Designing an antibody Fv against ribonuclease VapC

The binder covers a patch of ribonuclease VapC, from an unclassified Sphingopyxis, where leucine-rich helices flank a short acidic loop. All structures and effects described here are computed, and none rests on a binding measurement.

Target sequence: MTTVLDASAILALLLDETGSNIVLDQLADAHLSTVNMSEAIAKLAERGIGTGQVRRQIERLELHIHDFDADQAERAAALRPLTKPFGLSLGDRACLALAQRLGVPVLTSDRRMADAAPAADLQIDTIR

Starting design: VH: QVQLQQSGAELVRPGTSVKVSCKASGYRFSVASMEWIKQRPGQGLEWIGVIRHLFDIINYNEKFRVKATLTADKSSSTAYMQLSSLTSDDSAVYFCARGVLDYWGQGTLVTVSA VL: DIVMTQAAPSVPVTPGESVSISCRSSKSLIYEDGDIEEFWFLQRPGQSPQVLIYRASNRYSGVPDRFSGSGSGTAFTLRISRVEAEDVGVYYCMQRVEQPLTFGSGTRLEIK

Computed backbone of the complex, before any changes:
């Protein structure tokens, strides 16, 4: 099944958190924005793991990694009014913008993102 | 479908070693962690340790730190547990399980007999 | 180590009735972000354990809705409604808050 992962979903794999096996079972056609990749690297760097090491582990997952270009930036900006009541960050909106472009569901552990699904007109599934 | 196939029963003598294998299929072995669990008759379940393939980290229950050695061969998608200096207390069924314990192997009976 | 206590070693039940199995932990199983890292497993005779409940109250995929988990902190309950013959086995609770992972001693469900 084709999906877009947000930062929390990929972090579940990297940190061996509850729900990681749901993400694992969908990795074959999983997509990730470079914005969410940056968030995941930063989070593990705060825990003392070198950024190069985190990047190498993400690359070993063999995800479809997408640059956050100007078109995606415009899509993410357009989502802000719709998602502001749910408190979604720029990183969250980058994830949703990628999912919109690909026409596929999002996987997340963030209930705020799942709650925004009707407003964003997207399918958003939680991993836990 | 996820499957964990363990090696067959072992009858071994005290003071020797044994190596139990757990071959995984149906998922990306190198990404998921592998847990090992001991079950003696009437003793319930004991966690031996975990090997986290993604980061090459192994954590042991202190009780098993000298007894057990966890390894893996990513090219064959096979995890191994070696038990050393066997005594009758090591007689048990040993399970492998995928991380978060959602899929378990069928178990390997190890019998240590003089 | 966190001790998981299942006070009842066995519970008899008549098919079609409901049963509850209790588990207590020596330490709160609420993780830093409010997640509860408590699990339930069933081991049928001659089989490997299988997961029933994760995070105290969530049924694993394919588990019938007659199984339900509840509880928080240090006290947890697995409830089985409309018990069937295939439910016979040993039920274990487990915690994943800290290593080593620890299991309860098990509660055997017996058909009477």
């Amino acid at each position: 099944m084709t999906t877009v992962l947000d930062a929390s979903a990929i972090l579940a794999l990297l940190l061996d958190e509850t729900g990681s096996n749901i993400v694992l079972d969908q990795l074959a056609d999983a997509h990730l924005s470079t914005v969410n990749m940056s968030e995941a690297i930063a989070k593990l760097a705060e825990r003392g793991i070198g950024t190069g090491q985190v990047r190498r582990q993400i690359e070993r997952l063999e995800l479809h990694i997408h640059d956050f270009d100007a078109d995606q930036a415009e899509r993410a900006a357009a989502l802000r009014p719709l998602t502001k009541p749910f408190g979604l960050s720029l990183g969250d909106r980058a994830c949703l913008a990628l999912a919109q472009r690909l026409g596929v569901p999002v996987l997340t552990s963030d209930r705020r993102m799942a709650d925004a699904a009707p407003a964003a007109d997207l399918q958003i599934d939680t991993i836990r | 479908q996820v499957q964990l196939q363990q090696s067959g029963a072992e009858l071994v003598r005290p003071g020797t070693s044994v190596k139990v294998s757990c071959k995984a299929s149906g998922y990306r072995f190198s990404v998921a962690s592998m847990e090992w669990i001991k079950q003696r008759p009437g003793q319930g379940l004991e966690w031996i340790g975990v090997i986290r393939h993604l980061f090459d980290i192994i954590n042991y229950n202190e009780k098993f730190r000298v007894k057990a050695t966890l390894t893996a061969d990513k090219s064959s998608s096979t995890a191994y547990m070696q038990l050393s200096s066997l005594t009758s207390d090591d007689s048990a069924v040993y399970f492998c399980a995928r991380g978060v314990l959602d899929y378990w192997g069928q178990g390997t009976l190890v019998t240590v007999s003089a | 180590d966190i001790v998981m206590t299942q006070a009842a070693p066995s519970v008899p039940v008549t098919p079609g009735e409901s049963v509850s199995i209790s588990c207590r932990s020596s330490k709160s199983l609420i993780y830093e972000d409010g997640d509860i890292e408590e699990f339930w497993f069933l081991q049928r005779p001659g089989q490997s354990p299988q997961v029933l409940i994760y995070r105290a109250s969530n049924r694993y995929s394919g588990v019938p809705d007659r199984f339900s988990g509840s509880g928080s902190g240090t006290a947890f309950t697995l409830r089985i409604s409309r018990v069937e013959a295939e439910d016979v086995g040993v039920y274990y609770c487990m915690q994943r808050v800290e290593q080593p992972l620890t299991f309860g001693s098990g509660t055997r469900l017996e058909i009477k």

Binder residues carry the prefix H: (heavy chain) or L: (light chain), and residues without a prefix belong to the target. Numbering runs sequentially along each chain.

In the starting model, CDR-H1 and CDR-H2 rest on target leucines, including Leu14, Leu24 and Leu61. CDR-H3 meets Asn21, Leu24 and Asp25, while the light chain reaches the loop at Asp16 and Thr18, as well as the terminal Arg128. Each trial is compared with the working design, the best one up to that point.

1. Is H:Gly99Thr predicted to improve or spoil binding? Result: It improves it greatly and enters the working design. The glycine in CDR-H3 has no stable contact, whereas threonine grazes Asp16, Ser20 and Asn21. An unfavorable approach of H:Glu35 to Asp16 disappears, as does the salt bridge from L:Arg96 to Asp16. Such light contacts hardly account for so large a gain; the branched residue may also steady the CDR and settle its position against the acidic loop.

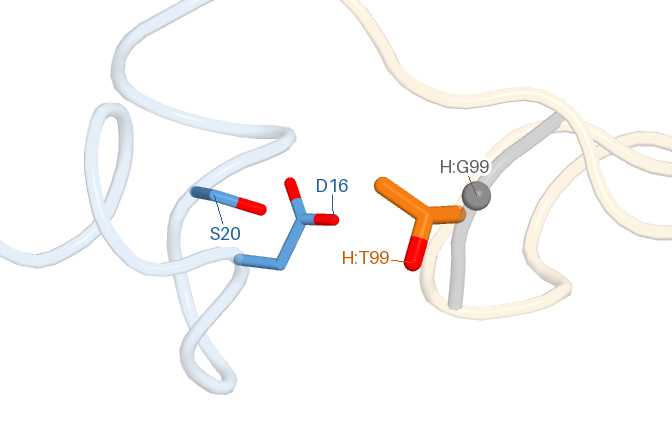
H:Gly99Thr near Asp16 and Ser20, with the old side chain in gray, the new one in orange and target residues in blue. These views use one predicted model apiece and draw its polar contacts as dashes; a bond that most other predictions lack is treated as absent in the text.

2. Does the H:Phe55Trp variant outperform the working design in predicted binding? Result: Yes, it does, and the edit is kept. Phenylalanine in CDR-H2 lies against Leu14 and Gln57. Tryptophan retains both, extends to Leu44, Ile49 and Gln53, and hydrogen-bonds to the Leu14 backbone, although H:Arg52 stops packing against Asp16. The larger ring, which has an NH to donate, probably fills this partly hydrophobic site more completely.

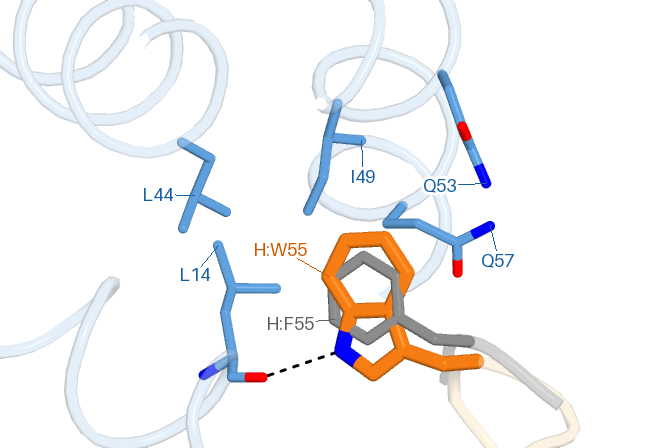
H:Phe55Trp with Leu14, Leu44, Ile49, Gln53 and Gln57.

3. Is H:Val100Pro a predicted improvement? Result: No, it is a large step backward and is dropped. The CDR-H3 valine lightly brushes Asp16, Glu17, Thr18, Ser20 and Asn21, while proline settles against Asn21 alone. Hydrogen bonds from H:Leu54 to Arg60 and from L:Arg96 to the Asp16 backbone vanish. Proline restricts the backbone and lacks an amide hydrogen, so it may distort CDR-H3 enough to disturb both chains' contacts.

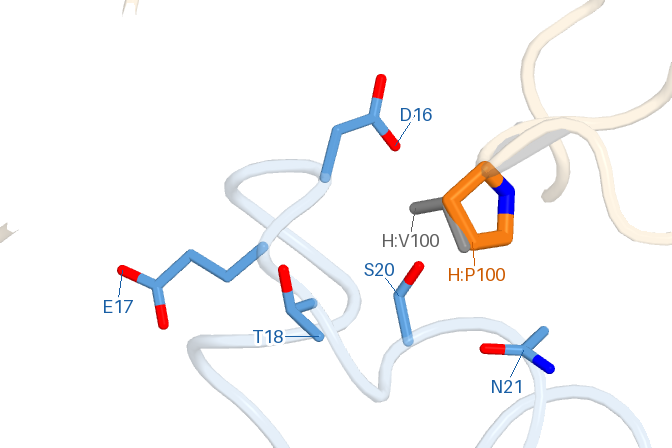
H:Val100Pro beside Asp16, Glu17, Thr18, Ser20 and Asn21.

4. Is L:Arg96Tyr expected to strengthen binding? Result: No, it is probably neutral, and the working design stays as it is. Both side chains reach from CDR-L3 to hydrogen-bond with the Asp16 backbone. Tyrosine also packs against Thr18, as L:Glu37 and L:Phe39 now do. The extra packing may simply offset the loss of a positive charge near the acidic loop.

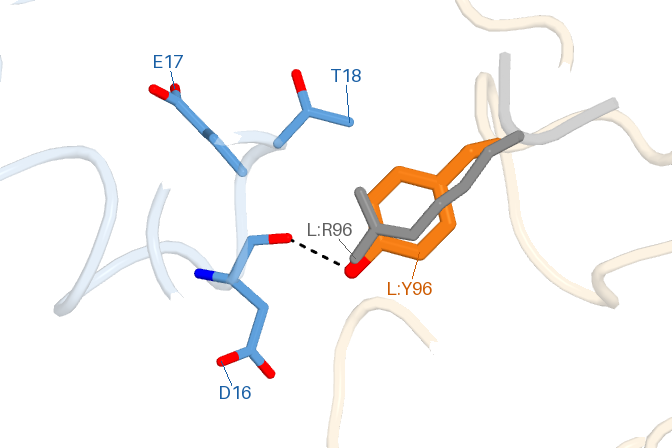
L:Arg96Tyr with Asp16, Glu17 and Thr18.

5. After L:Arg96Lys, is the binder predicted to attach better? Result: No, it attaches less well, so arginine stays. Lysine preserves the charge and the hydrogen bond to the Asp16 backbone, and L:Tyr54 gains contact with Arg128. These contacts do not explain the decline. One possibility is that the broad, flat ends of arginine and tyrosine fit here better than a slender, flexible lysine.

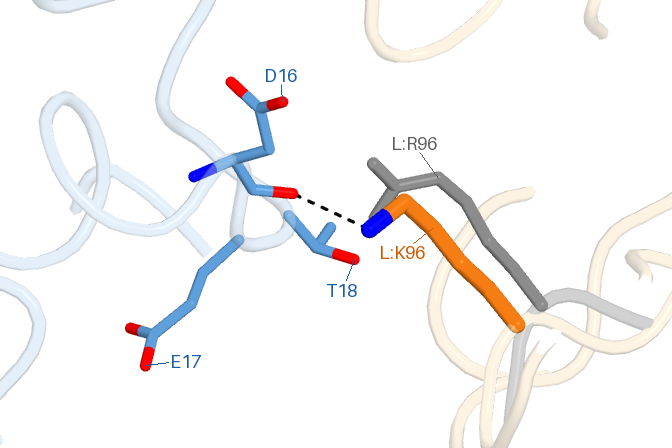
L:Arg96Lys with Asp16, Glu17 and Thr18.

6. Does H:Arg52Ser weaken predicted binding? Result: No, binding is essentially unchanged, and the edit is not adopted. The CDR-H2 arginine forms a salt bridge with Asp16 and a hydrogen bond to the Leu14 backbone; serine makes no lasting contact. H:Val31 also leaves Leu13 and Leu24. Meanwhile, H:Ser30 gains a backbone hydrogen bond to Arg60, and H:Leu54 packs against Gln57 and Arg60, which may compensate for the losses.

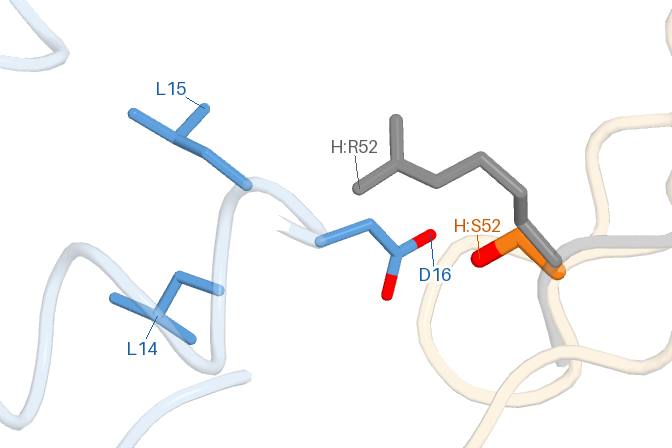
H:Arg52Ser near Leu14, Leu15 and Asp16.

7. Does L:Phe39Val tend to help or harm binding in the model? Result: It seems to do neither, and phenylalanine remains. The CDR-L1 ring only skims Thr18, and the shorter valine loses that touch. Elsewhere, H:Asp56 forms a salt bridge with Arg60 and L:Tyr60 hydrogen-bonds to Asn21. At this stage the ring appears to contribute little that cannot be replaced.

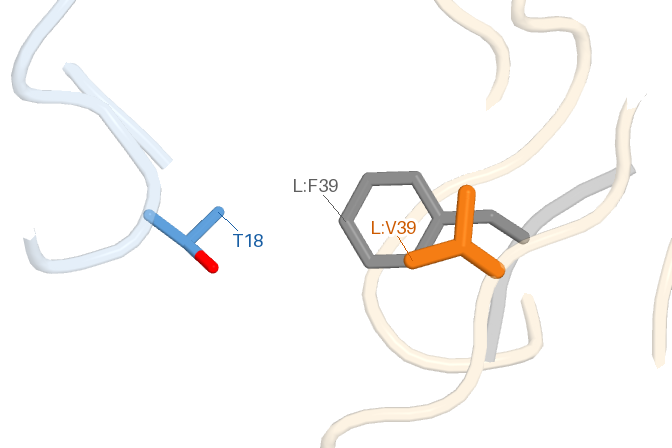
L:Phe39Val beside Thr18.

8. Does the variant combining L:Asp33Lys and L:Arg96Tyr outperform the working design in predicted binding? Result: Yes, and both edits are carried forward. Neither aspartate nor lysine at L:33, in CDR-L1, holds a contact with the target. Tyrosine again preserves the hydrogen bond to the Asp16 backbone and packs against Thr18. L:Phe39 joins it there, and H:Leu54 gains packing against Arg60. Because tyrosine alone is neutral in trial 4, the gain seems to need the lysine, either by itself or in combination. Reversing a charge in this acidic CDR could ease longer-range repulsion from the target loop, but L:Asp33Lys is not tested alone.

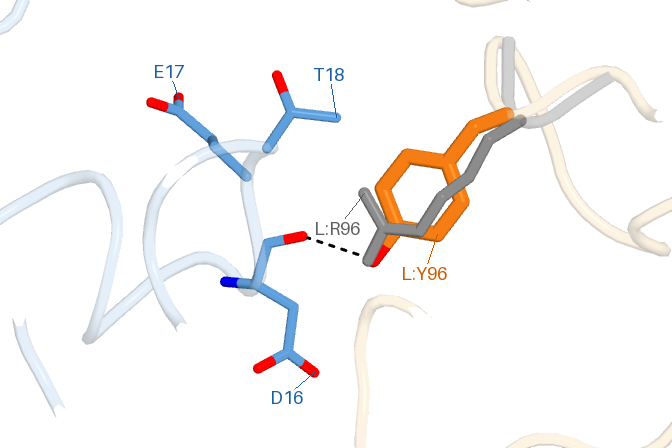
L:Arg96Tyr, one of the paired edits, with Asp16, Glu17 and Thr18.

9. Is H:Arg28Glu an improvement in modelled binding? Result: No, it is a step backward, and arginine is retained. From CDR-H1, arginine hydrogen-bonds to the backbone of Arg60 and Leu61, whereas glutamate merely grazes Leu24. H:Leu54 also exchanges its packing against Arg60 and Leu61 for Gln57. Backbone carbonyls at the end of a helix welcome a positive hydrogen-bond donor, a role glutamate cannot fill, which likely explains the loss.

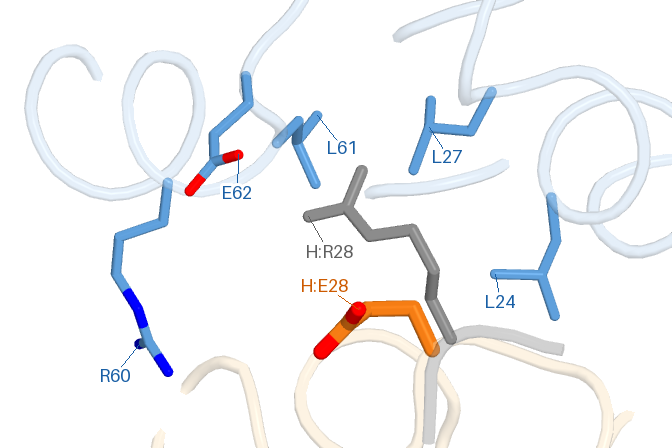
H:Arg28Glu with Leu24, Leu27, Arg60, Leu61 and Glu62.

10. Is H:His53Leu likely to strengthen binding in the model? Result: Yes, and it joins the working design. The CDR-H2 histidine has only slight contact with Arg60; with leucine, a backbone hydrogen bond to Arg60 forms. H:Leu54 gains Gln57 and L:Arg55 hydrogen-bonds to the Arg128 backbone, while H:Val31 loses Leu13, Leu24 and Leu27. Since leucine's side chain cannot hydrogen-bond, the benefit is probably indirect, arising from how CDR-H2 sits.

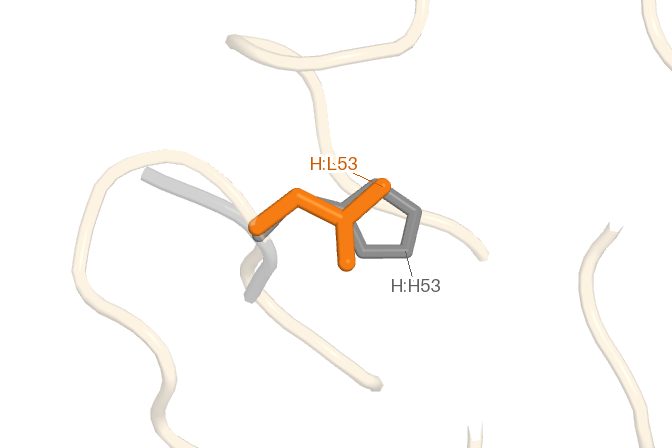
H:His53Leu, with no target residue near enough to be drawn.

11. With L:Phe39Tyr, is the binder expected to attach better than before? Result: No, it attaches less well, and the edit is discarded. Tyrosine keeps phenylalanine's packing against Thr18 and adds a hydrogen bond to it. H:Arg98 and H:Thr99 gain contacts with Asn21, but L:Glu32 loses its salt bridge with Arg47. Given that the smaller valine is tolerated in an earlier design, the added hydroxyl may crowd this spot and shift the binder.

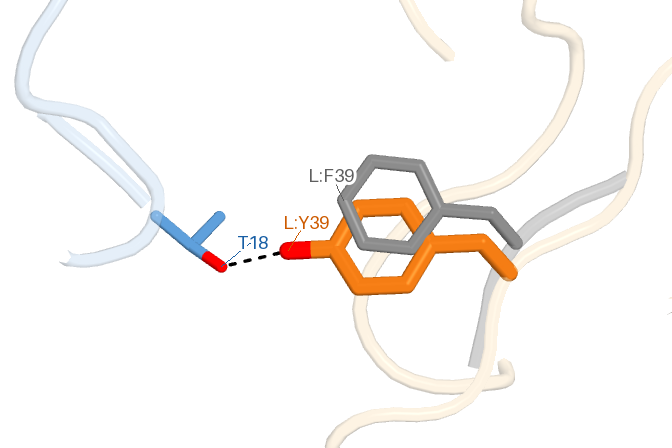
L:Phe39Tyr beside Thr18.

12. Does H:Arg98His make for a weaker binder in the prediction? Result: Yes, weaker, so arginine stays. At the base of CDR-H3, arginine lies against Leu24 and forms a salt bridge with Asp25. Histidine, shorter and mostly uncharged, only brushes Asn21 and Leu24. H:Tyr27 loses Leu24, H:Thr99 loses Asp16, and H:Glu35 again approaches the like-charged Asp16. New packing by H:Val100 against Asn21 and relief of the repulsion between H:Asp102 and Asp25 apparently cannot replace arginine's reach and charge.

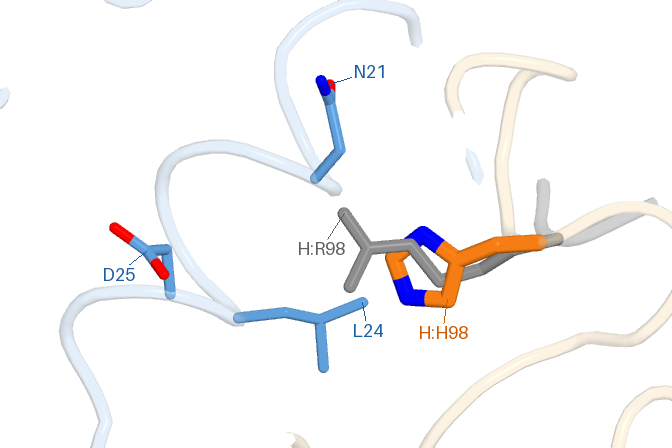
H:Arg98His with Asn21, Leu24 and Asp25.

13. Is L:Gln99Glu predicted to improve or spoil binding? Result: It seems to do neither and is left out. Neither residue at this CDR-L3 position makes a stable target contact. L:Glu32 no longer sits close to the like-charged Glu17, while L:Tyr96 stops packing against Glu17. These small changes may cancel.

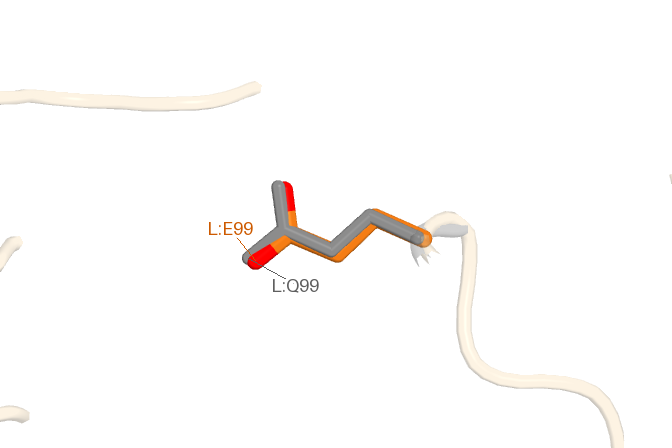
L:Gln99Glu, with no target residue within drawing range.

14. Does the L:Tyr96Val variant beat the working design in computed binding? Result: No, it underperforms, and tyrosine is kept. Tyrosine hydrogen-bonds to the Asp16 backbone and lies against Glu17 and Thr18, whereas valine scarcely reaches Thr18. H:Arg98 and H:Thr99 gain contacts with Asn21 without making up the difference. Taken with the arginine and lysine results, this suggests that the position needs both a long donor and a broad side chain.

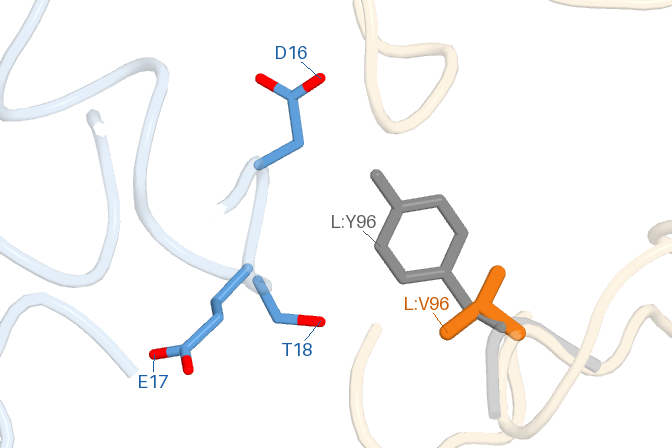
L:Tyr96Val with Asp16, Glu17 and Thr18.

15. Is H:Thr99Ser a predicted improvement on the working design? Result: No, it is a step backward, and threonine remains. Threonine now packs against Asp16; serine gives that up and forms a backbone hydrogen bond to Asn21, which H:Arg98 also contacts. The repulsion between H:Asp102 and Asp25 eases, but L:Arg55 loses its hydrogen bond to Arg128 and L:Tyr96 leaves Glu17. As both glycine and serine fare worse, threonine's methyl-bearing branch probably helps seat CDR-H3.

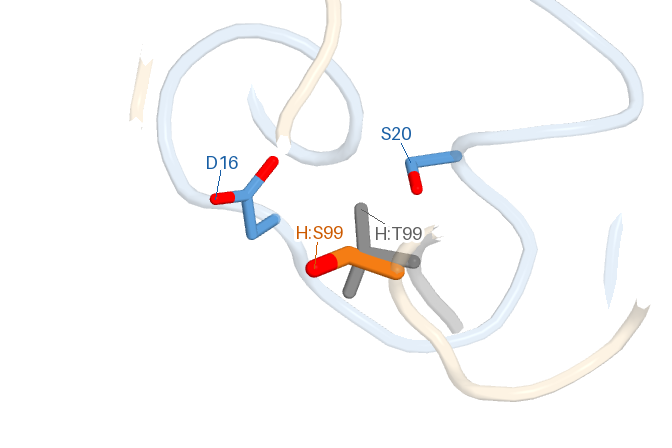
H:Thr99Ser near Asp16 and Ser20.

The best design overall is the one reached in trial 10, carrying H:His53Leu, H:Phe55Trp, H:Gly99Thr, L:Asp33Lys and L:Arg96Tyr. It is predicted to bind far better than the starting design, and its interface is modelled with confidence.

Final design: VH: QVQLQQSGAELVRPGTSVKVSCKASGYRFSVASMEWIKQRPGQGLEWIGVIRLLWDIINYNEKFRVKATLTADKSSSTAYMQLSSLTSDDSAVYFCARTVLDYWGQGTLVTVSA VL: DIVMTQAAPSVPVTPGESVSISCRSSKSLIYEKGDIEEFWFLQRPGQSPQVLIYRASNRYSGVPDRFSGSGSGTAFTLRISRVEAEDVGVYYCMQYVEQPLTFGSGTRLEIK

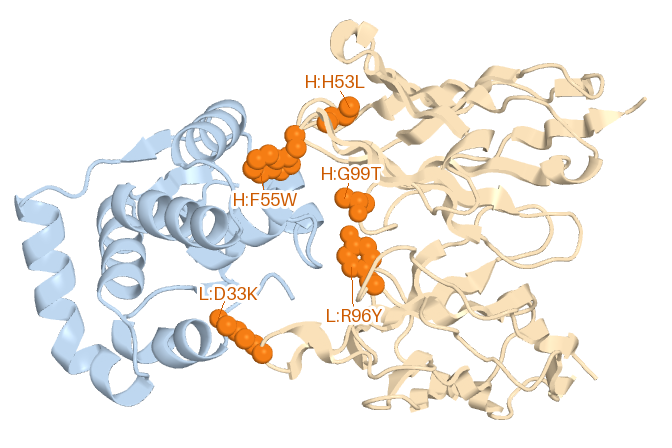
The whole final complex, with the target in pale blue, the binder in pale orange and the side chains that differ from the start as orange spheres.

What does this target want from a binder? At the loop from Asp16 to Thr18, the predictions favor a small, branched threonine at H:99 and a long, broad donor at L:96, either tyrosine or arginine. The best design pairs that tyrosine with lysine at L:33. On the helices, they favor tryptophan at H:55 against Leu14, Leu44 and Ile49, with leucine nearby at H:53. They also favor arginine at H:28 for the backbone of Arg60 and Leu61, and at H:98 for Leu24 and Asp25. H:52 and L:99 tolerate the substitutions tried.

The predictions argue most strongly against proline at H:100. They also disfavor glutamate at H:28, histidine at H:98, glycine or serine at H:99, lysine or valine at L:96, and tyrosine at L:39, where an added hydrogen bond comes with weaker predicted binding.